# Fitting an antibody to a surface rich in lysine and arginine

Lysine and arginine ask two things of a binder: their charged tips need water or a polar partner, while their long stems offer nonpolar surface to cover. This site on the protein Q0ATU2 (UniProt) mixed several of them with acidic residues and exposed backbone.

Target sequence: MLDKKARIRTSREYRNVFEKGKRLSGRFLIIYYVENALDNNRFGFITNKKIGMAVIRNRIKRQLRAIVREYQGQVKNKHDIVLVARAGIGKSSFEGMEKDYIAIMKKAGLFARNANKID

Starting antibody Fv: VH: EVQLVESGGGLVQPGGSLRLSCAASGFTVSDNYMNWVRQAPGKGLEWVSIIYSRGSTDYASWAKGRFTISRDNSKNTLYLQMNSLRAEDTAVYYCAREYGSWDYYFDLWGQGTLVTVSS VL: AYDMTQSPSTLSASVGDRVTITCQASQSIDSWLAWYQQKPGKAPKLLIHKASSLESGVPSRFKGSGSGTEFTLTISSLQPDDFATYYCQQYDSYSGEAYTFGGGTKVEIK

Backbone model:
């Protein structure tokens, strides 16, 4: 579970990322990201009804949070990052989602130096 | 030194089954993302399947349900079980190592094994 | 899903010629493109990743360029060892298919 300080919590915070942030699409994910004025990162997660029923959407959110938690120490600080699940994400394995997250974060330049190799 | 060697190809009738093997040397299969890619005679390259470092798998849509990727870590060997074979499955089958855990391109290829599906 | 269109499909050239092969994506893939060389009866060999980054051990006569939708592989002075088929591959994570390859360009001796 991400720490409370590392969560995007309010509609205003989400809207700020969508309106002012950069957008980058992957196979299963879209990320929106913007610099913040904090000393830490914050993450938000969106699954819409097109992905499936609530139990599927909750599973996907849980999997994405686990992925973000695993790599959060490698993310450059001072960013608000919203992960939006694409409709096809339910067909992906967990490691397929993880690979897509890593690829997108690398393309966005959001990983810190010397974080390119993750075992 | 570092290499991949495919085997198990041959002539098989439509509806038949075949298991391909890919022996790796010079590196550990389970530390990498390993793939099968095929090439029909006179045609281009087509991705088939991936097995991730922790054992999750993903497939091309046309292969799902007929083909199964697996590995034996004690033998450092990748497998492709192919069932319900069709004439259009006739191809040279390559195993390939994905560069790093974060990218989708292949830095090491085997020499391939030919599968011919013919009555 | 992204389509990758490679041209020409076949190219005849002599040793010493400058050869240019084109790969086009149906949508922008930024610089997420790899080039492979394949000789008859042999495995594909990675030449270039990220459109223009040469793999270790690849001769400097190979040059990749381009971004967005149009990419080129240029061989500045063709050598006997360069007669082969060349494939591009997009690896932009946006593609709906994993690992989309071009149709290939066969470089033949004139």
């Amino acid at each position: 579970m991400l720490d409370k300080k590392a969560r995007i919590r309010t509609s205003r915070e989400y809207r700020n990322v969508f309106e002012k942030g950069k957008r980058l699409s992957g196979r299963f994910l879209i990320i929106y990201y913007v610099e913040n004025a904090l000393d830490n990162n914050r993450f938000g997660f969106i699954t819409n009804k097109k992905i499936g029923m609530a139990v599927i959407r909750n599973r996907i959110k849980r999997q994405l949070r686990a992925i973000v938690r695993e790599y959060q120490g490698q993310v450059k600080n001072k960013h608000d990052i919203v992960l939006v699940a694409r409709a096809g994400i339910g067909k992906s394995s967990f490691e397929g989602m993880e690979k897509d997250y890593i690829a997108i974060m690398k393309k966005a330049g959001l990983f810190a130096r010397n974080a390119n190799k993750i075992d | 030194e570092v290499q991949l060697v495919e085997s198990g190809g041959g002539l098989v009738q439509p509806g038949g089954s075949l298991r391909l093997s890919c022996a790796a040397s010079g590196f550990t299969v389970s530390d990498n993302y390993m793939n099968w890619v095929r090439q029909a005679p006179g045609k281009g390259l087509e991705w088939v399947s991936i097995i991730y470092s922790r054992g999750s798998t993903d497939y091309a849509s046309w292969a799902k349900g007929r083909f199964t990727i697996s590995r034996d870590n004690s033998k450092n060997t990748l497998y492709l079980q192919m069932n319900s074979l069709r004439a259009e499955d006739t191809a040279v089958y390559y195993c390939a190592r994905e560069y790093g855990s974060w990218d989708y391109y292949f830095d090491l290829w085997g020499q391939g094994t030919l599968v011919t599906v013919s009555s | 899903a992204y389509d990758m269109t490679q041209s020409p499909s076949t190219l005849s050239a002599s040793v010493g010629d400058r050869v240019t092969i084109t790969c086009q994506a149906s949508q922008s893939i930024d610089s997420w493109l790899a080039w492979y060389q394949q000789k008859p009866g042999k495995a594909p060999k990675l030449l270039i990743h990220k459109a223009s980054s040469l793999e270790s051990g690849v001769p400097s006569r190979f040059k990749g360029s381009g971004s967005g939708t149009e990419f080129t592989l240029t061989i500045s002075s063709l050598q006997p060892d360069d007669f082969a088929t060349y494939y591009c591959q997009q690896y932009d994570s946006y593609s709906g298919e994993a690992y989309t390859f071009g149709g290939g360009t066969k470089v033949e001796i004139k």

All structures and outcomes here came from computer prediction, with nothing measured at the bench. Numbering is sequential along each chain. Antibody residues are marked HC (heavy chain) or LC (light chain), and unmarked residues belong to the target.

## Round 1: LC Lys50Asp

LC Lys50, in CDR-L2, had no stable target contact. Reversing its charge left predicted binding essentially unchanged, and the starting design remained the running best. The aspartate found no partner either, which probably explains the indifference.

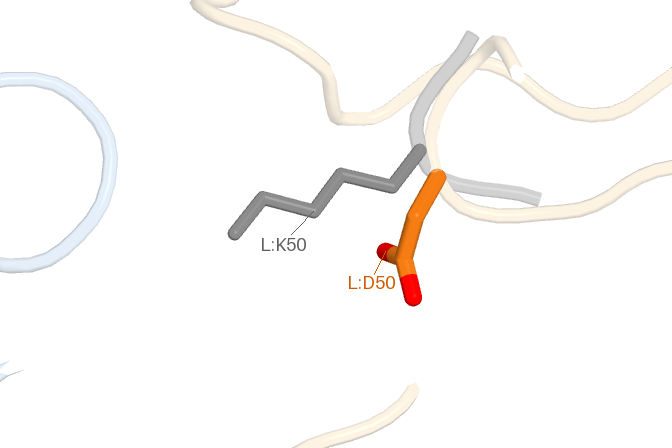
LC Lys50Asp, with no target residue near enough to draw; close-ups show old side chains in gray, new ones in orange and target residues in blue. In every panel, a dashed line is a polar contact in that particular model; a bond that most other predictions lack is treated as absent in the text.

## Round 2: HC Ser53Arg + HC Asp103Glu

HC Ser53 in CDR-H2 grazed Glu95, while HC Asp103 in CDR-H3 formed a salt bridge with Lys106. Predicted binding improved, making this the running best.

HC Arg53 paired with Asp119, whereas HC Glu103 gave up the bridge and only brushed Lys99. The new charge pair may have supplied the gain, but neither substitution was tested alone.

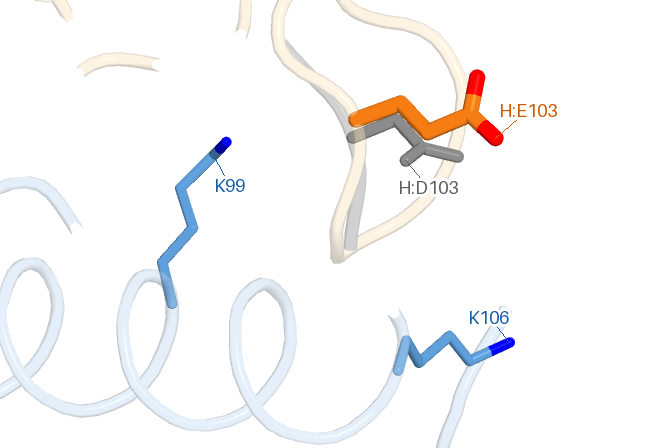
HC Asp103Glu, with target Lys99 and Lys106.

## Round 3: HC Tyr99Gly

The CDR-H3 residue HC Tyr99 made no lasting contact with the target. Without its ring, predicted binding was about the same, so the substitution was not kept. Glycine made no contact either, and changes nearby may have balanced out, with HC Trp102 trading Lys106 for Ala115.

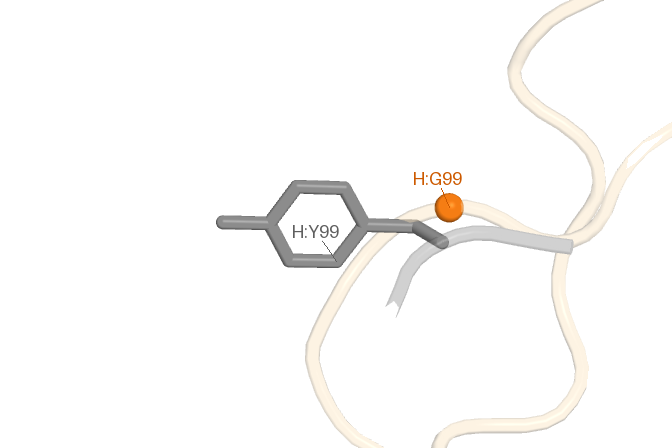
HC Tyr99Gly, with no target residue in drawing range.

## Round 4: HC Ser101Gly + HC Leu108Tyr

In CDR-H3, HC Ser101 hydrogen-bonded to the Asp119 backbone, and HC Leu108 had no steady partner. The pair reduced predicted binding and was dropped.

HC Gly101 merely skimmed the target, and HC Tyr108 engaged nothing. Losing the serine hydroxyl and loosening the loop could explain the decline, although the tyrosine may have contributed.

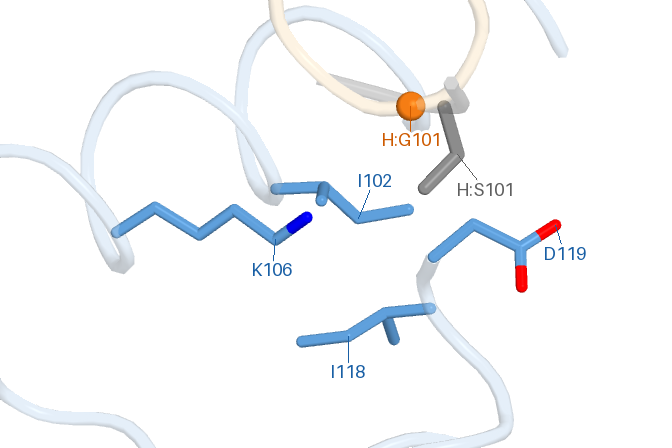
HC Ser101Gly, with target Ile102, Lys106, Ile118 and Asp119.

## Round 5: HC Ile50Val + HC Leu108Tyr

Neither HC Ile50, in CDR-H2, nor HC Leu108 touched the target consistently. Predicted binding was probably reduced, and the running best stood. The replacements also lacked partners. Elsewhere, a hydrogen bond to Arg27 disappeared and one to Lys99 appeared, leaving no clear explanation.

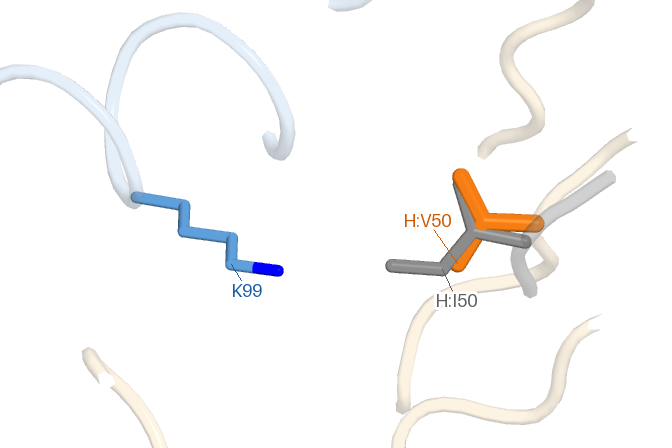
HC Ile50Val, with target Lys99.

## Round 6: HC Leu108Tyr + LC Lys50Ala

HC Leu108 and LC Lys50 both lacked stable contacts. Replacing them sharply reduced predicted binding, and both substitutions were discarded. The antibody could no longer be placed reliably on the target, so there were no contacts to interpret.

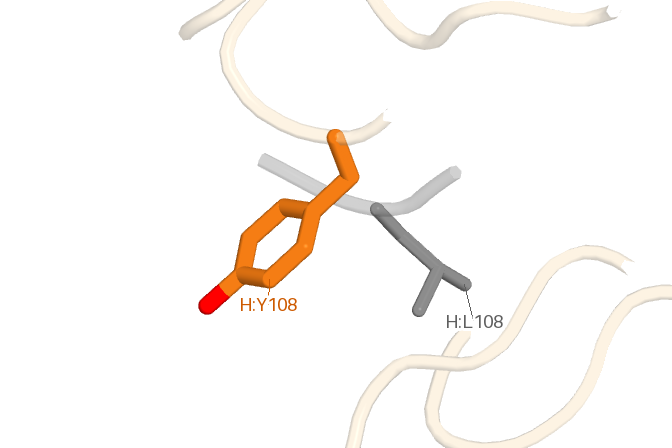
HC Leu108Tyr, with no target residue close enough to show.

## Round 7: HC Tyr99Gly + LC Tyr91Trp

HC Tyr99 had no steady contact, and LC Tyr91 in CDR-L3 only grazed Lys107. Predicted binding improved greatly, and both substitutions entered the running best.

In a shifted pose, LC Trp91 lay against Gly26 and Arg27. HC Tyr104 also packed against Arg27, and HC Glu103 against Lys99 and Ala103, although LC Asp92 lost its bridge to Lys107. Since HC Tyr99Gly alone had been neutral, the tryptophan was the likelier driver, perhaps helped by the glycine. A broad indole ring is well suited to covering exposed backbone and an arginine side chain.

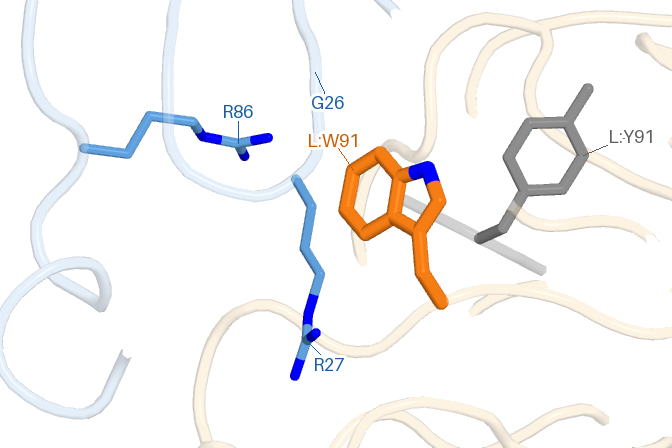
LC Tyr91Trp, with target Gly26, Arg27 and Arg86 and the old binder overlaid on the new pose.

## Round 8: HC Leu108Tyr + LC Lys50Asp + LC Ser95Thr

None of the three original residues held a steady contact. The result was no real change in predicted binding, and none of the substitutions was retained.

LC Asp50 now bridged to Lys107, LC Thr95 made a backbone hydrogen bond with Gly88, and HC Tyr108 stayed unengaged. Meanwhile, HC Glu103 lost packing and the Lys106 salt bridge it had in the running best, possibly cancelling the gains.

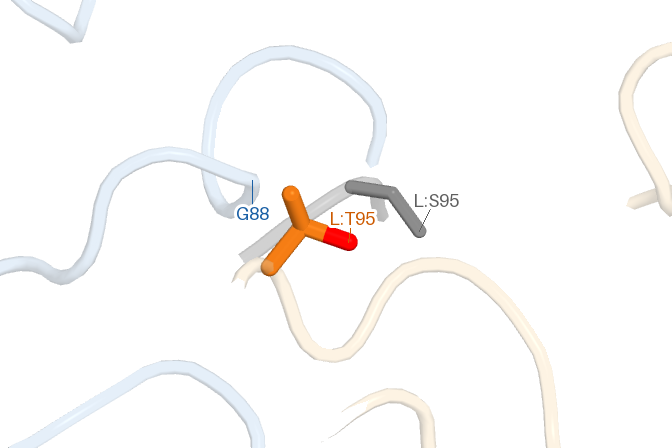
LC Ser95Thr, with target Gly88 and the old binder overlaid on the new pose.

## Round 9: HC Gly99Tyr + LC Trp32Tyr + LC Trp91Tyr

LC Trp32 in CDR-L1 rested on Ala103, Ile104 and Lys107 and hydrogen-bonded to the Ser25 backbone. LC Trp91 covered Gly26 and Arg27, while HC Gly99 had no partner. Predicted binding fell steeply with the three tyrosines, so the running best stayed.

The pose moved, LC Tyr32 kept only Lys107, and neither of the other tyrosines made steady contact. This undid round 7 while also shrinking LC Trp32, so the costs could not be separated, but the smaller light-chain rings apparently spanned this surface less well.

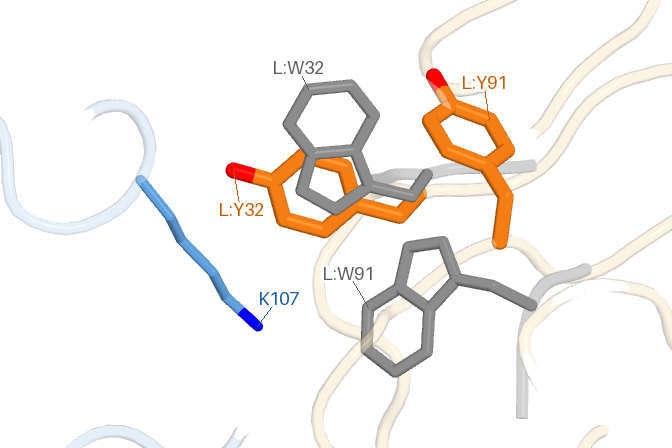
LC Trp32Tyr + LC Trp91Tyr, with target Lys107 and the old binder overlaid on the new pose.

## Round 10: LC Ser93Glu

LC Ser93 lightly touched Arg27, Phe28, Arg86 and Gly88. Glutamate here reduced predicted binding and was set aside.

Yet it formed a salt bridge with Arg86 and hydrogen bonds to the Ala87 and Gly88 backbone. Those contacts do not explain the loss. The cost of stripping water from a carboxylate, or HC Glu103 leaving Ala103, may have outweighed them.

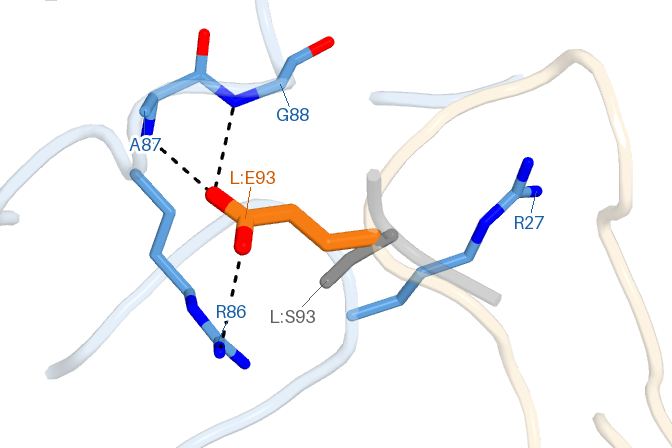
LC Ser93Glu, with target Arg27, Arg86, Ala87 and Gly88.

## Round 11: HC Asp58Glu + HC Ser61Asp + HC Leu108Tyr

HC Asp58 in CDR-H2 brushed target Ser93; the framework residue HC Ser61 and HC Leu108 had no stable contacts. A probable reduction in predicted binding kept this trio out. The longer HC Glu58 reached Arg27 for a salt bridge and the other two remained unpaired, so the contacts revealed no cause.

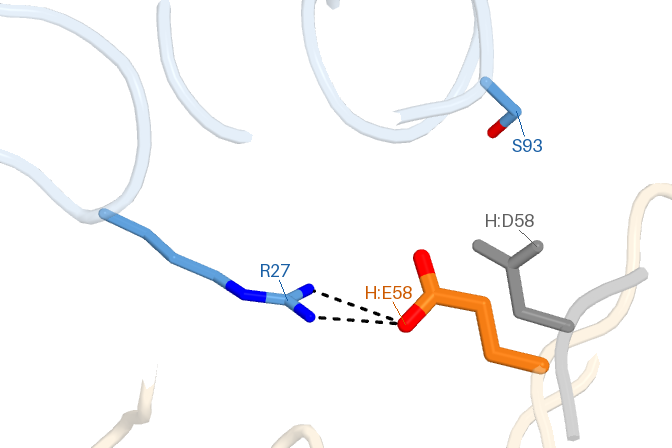
HC Asp58Glu, with target Arg27 and Ser93.

## Round 12: HC Asp58Glu + HC Gly100Ser + HC Glu103Trp + LC Lys50Asp + LC Ser93Glu

HC Glu103 lay against Lys99, Ala103 and Lys106, forming a salt bridge with the last. HC Asp58 and LC Ser93 made only glancing contacts, and HC Gly100 and LC Lys50 had no steady ones. Together, the substitutions improved predicted binding, and all five were carried forward.

HC Glu58 paired with Arg27, LC Asp50 with Lys107, and LC Glu93 with Arg86. HC Trp103 covered Lys99 and Ile102, and HC Ser100 grazed Lys106. Each of these bridges had appeared before without a gain, so they may have helped only in combination, or the CDR-H3 changes may have mattered more.

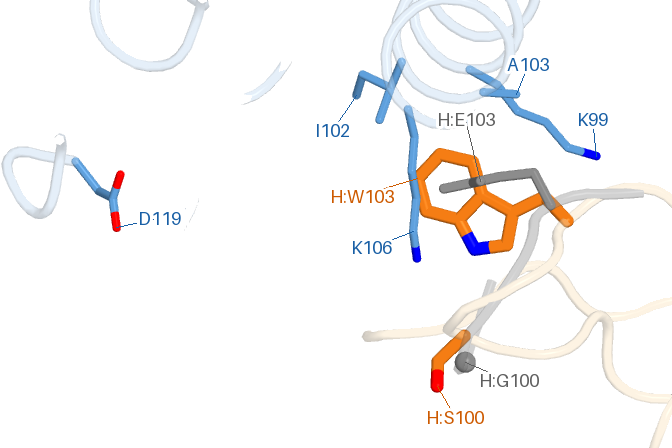
HC Glu103Trp + HC Gly100Ser, with target Lys99, Ile102, Ala103, Lys106 and Asp119.

## Round 13: HC Glu58Ser + HC Trp103Ile + LC Ala98Asp

HC Glu58 bridged to Arg27, which LC Ala98 just reached, and HC Trp103 sat on Lys99 and Ile102. Predicted binding held roughly level, leaving the running best in place.

HC Ser58 let go of Arg27, but LC Asp98 took over the salt bridge. HC Ile103 packed against Lys99, Ile102 and Ala103. This suggested that either chain could supply the acid, and that an aliphatic side chain could replace the ring.

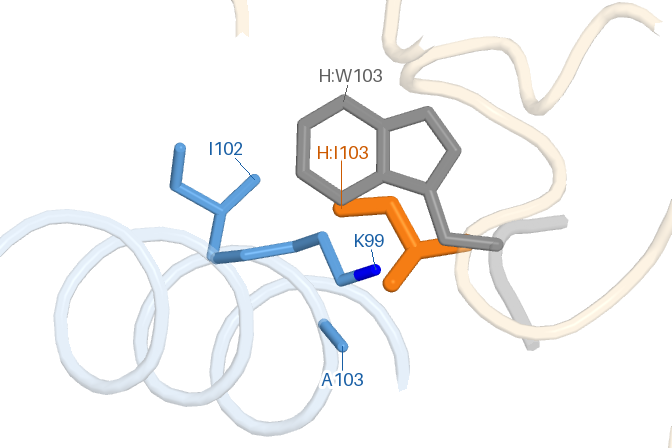
HC Trp103Ile, with target Lys99, Ile102 and Ala103.

## Round 14: HC Arg54His + LC Trp91Gln

HC Arg54 contacted Glu95 and formed a salt bridge with Glu98, while LC Trp91 spanned Gly26, Arg27 and Arg86. Predicted binding was reduced, and the pair was rejected.

HC His54 hydrogen-bonded to Glu95 but lost Glu98, and LC Gln91 retained only Arg27. The missing charge pair, the smaller packing surface or both could account for the drop.

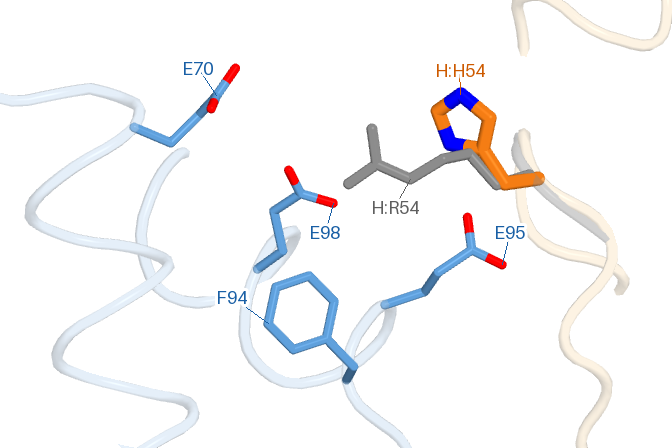
HC Arg54His, with target Glu70, Phe94, Glu95 and Glu98.

## What this target wants from a binder

The round 12 design finished best overall, with predicted binding greatly improved over the start.

Final sequence: VH: EVQLVESGGGLVQPGGSLRLSCAASGFTVSDNYMNWVRQAPGKGLEWVSIIYRRGSTEYASWAKGRFTISRDNSKNTLYLQMNSLRAEDTAVYYCAREGSSWWYYFDLWGQGTLVTVSS VL: AYDMTQSPSTLSASVGDRVTITCQASQSIDSWLAWYQQKPGKAPKLLIHDASSLESGVPSRFKGSGSGTEFTLTISSLQPDDFATYYCQQWDEYSGEAYTFGGGTKVEIK

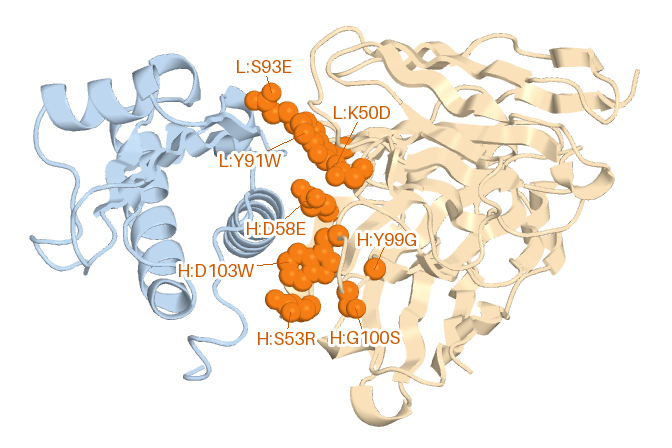
The whole final complex, with the target pale blue, the binder pale orange and side chains that differ from the start as orange spheres.

The predictions favored broad aromatic side chains on the light chain: LC Trp91 over Gly26, Arg27 and Arg86, and LC Trp32 against Ala103, Ile104 and Lys107. On the target helix, HC Tyr33, HC Tyr52 and HC Tyr104 packed around Lys99 while HC Glu98 met its charge. A hydrophobic residue suited HC position 103, whether tryptophan or, apparently, isoleucine. CDR-H2 held Glu95 through hydrogen bonds, with HC Arg54 bridging to Glu98.

Acids facing Arg27, Arg86 and Lys107 were favored as part of a package that included new packing, but an added salt bridge alone did not ensure better predicted binding. The predictions argued against combinations that shrank the light-chain tryptophans or removed HC Arg54 or HC Ser101. They also gave no support to HC Leu108Tyr, which was never tested alone but appeared in no improved design.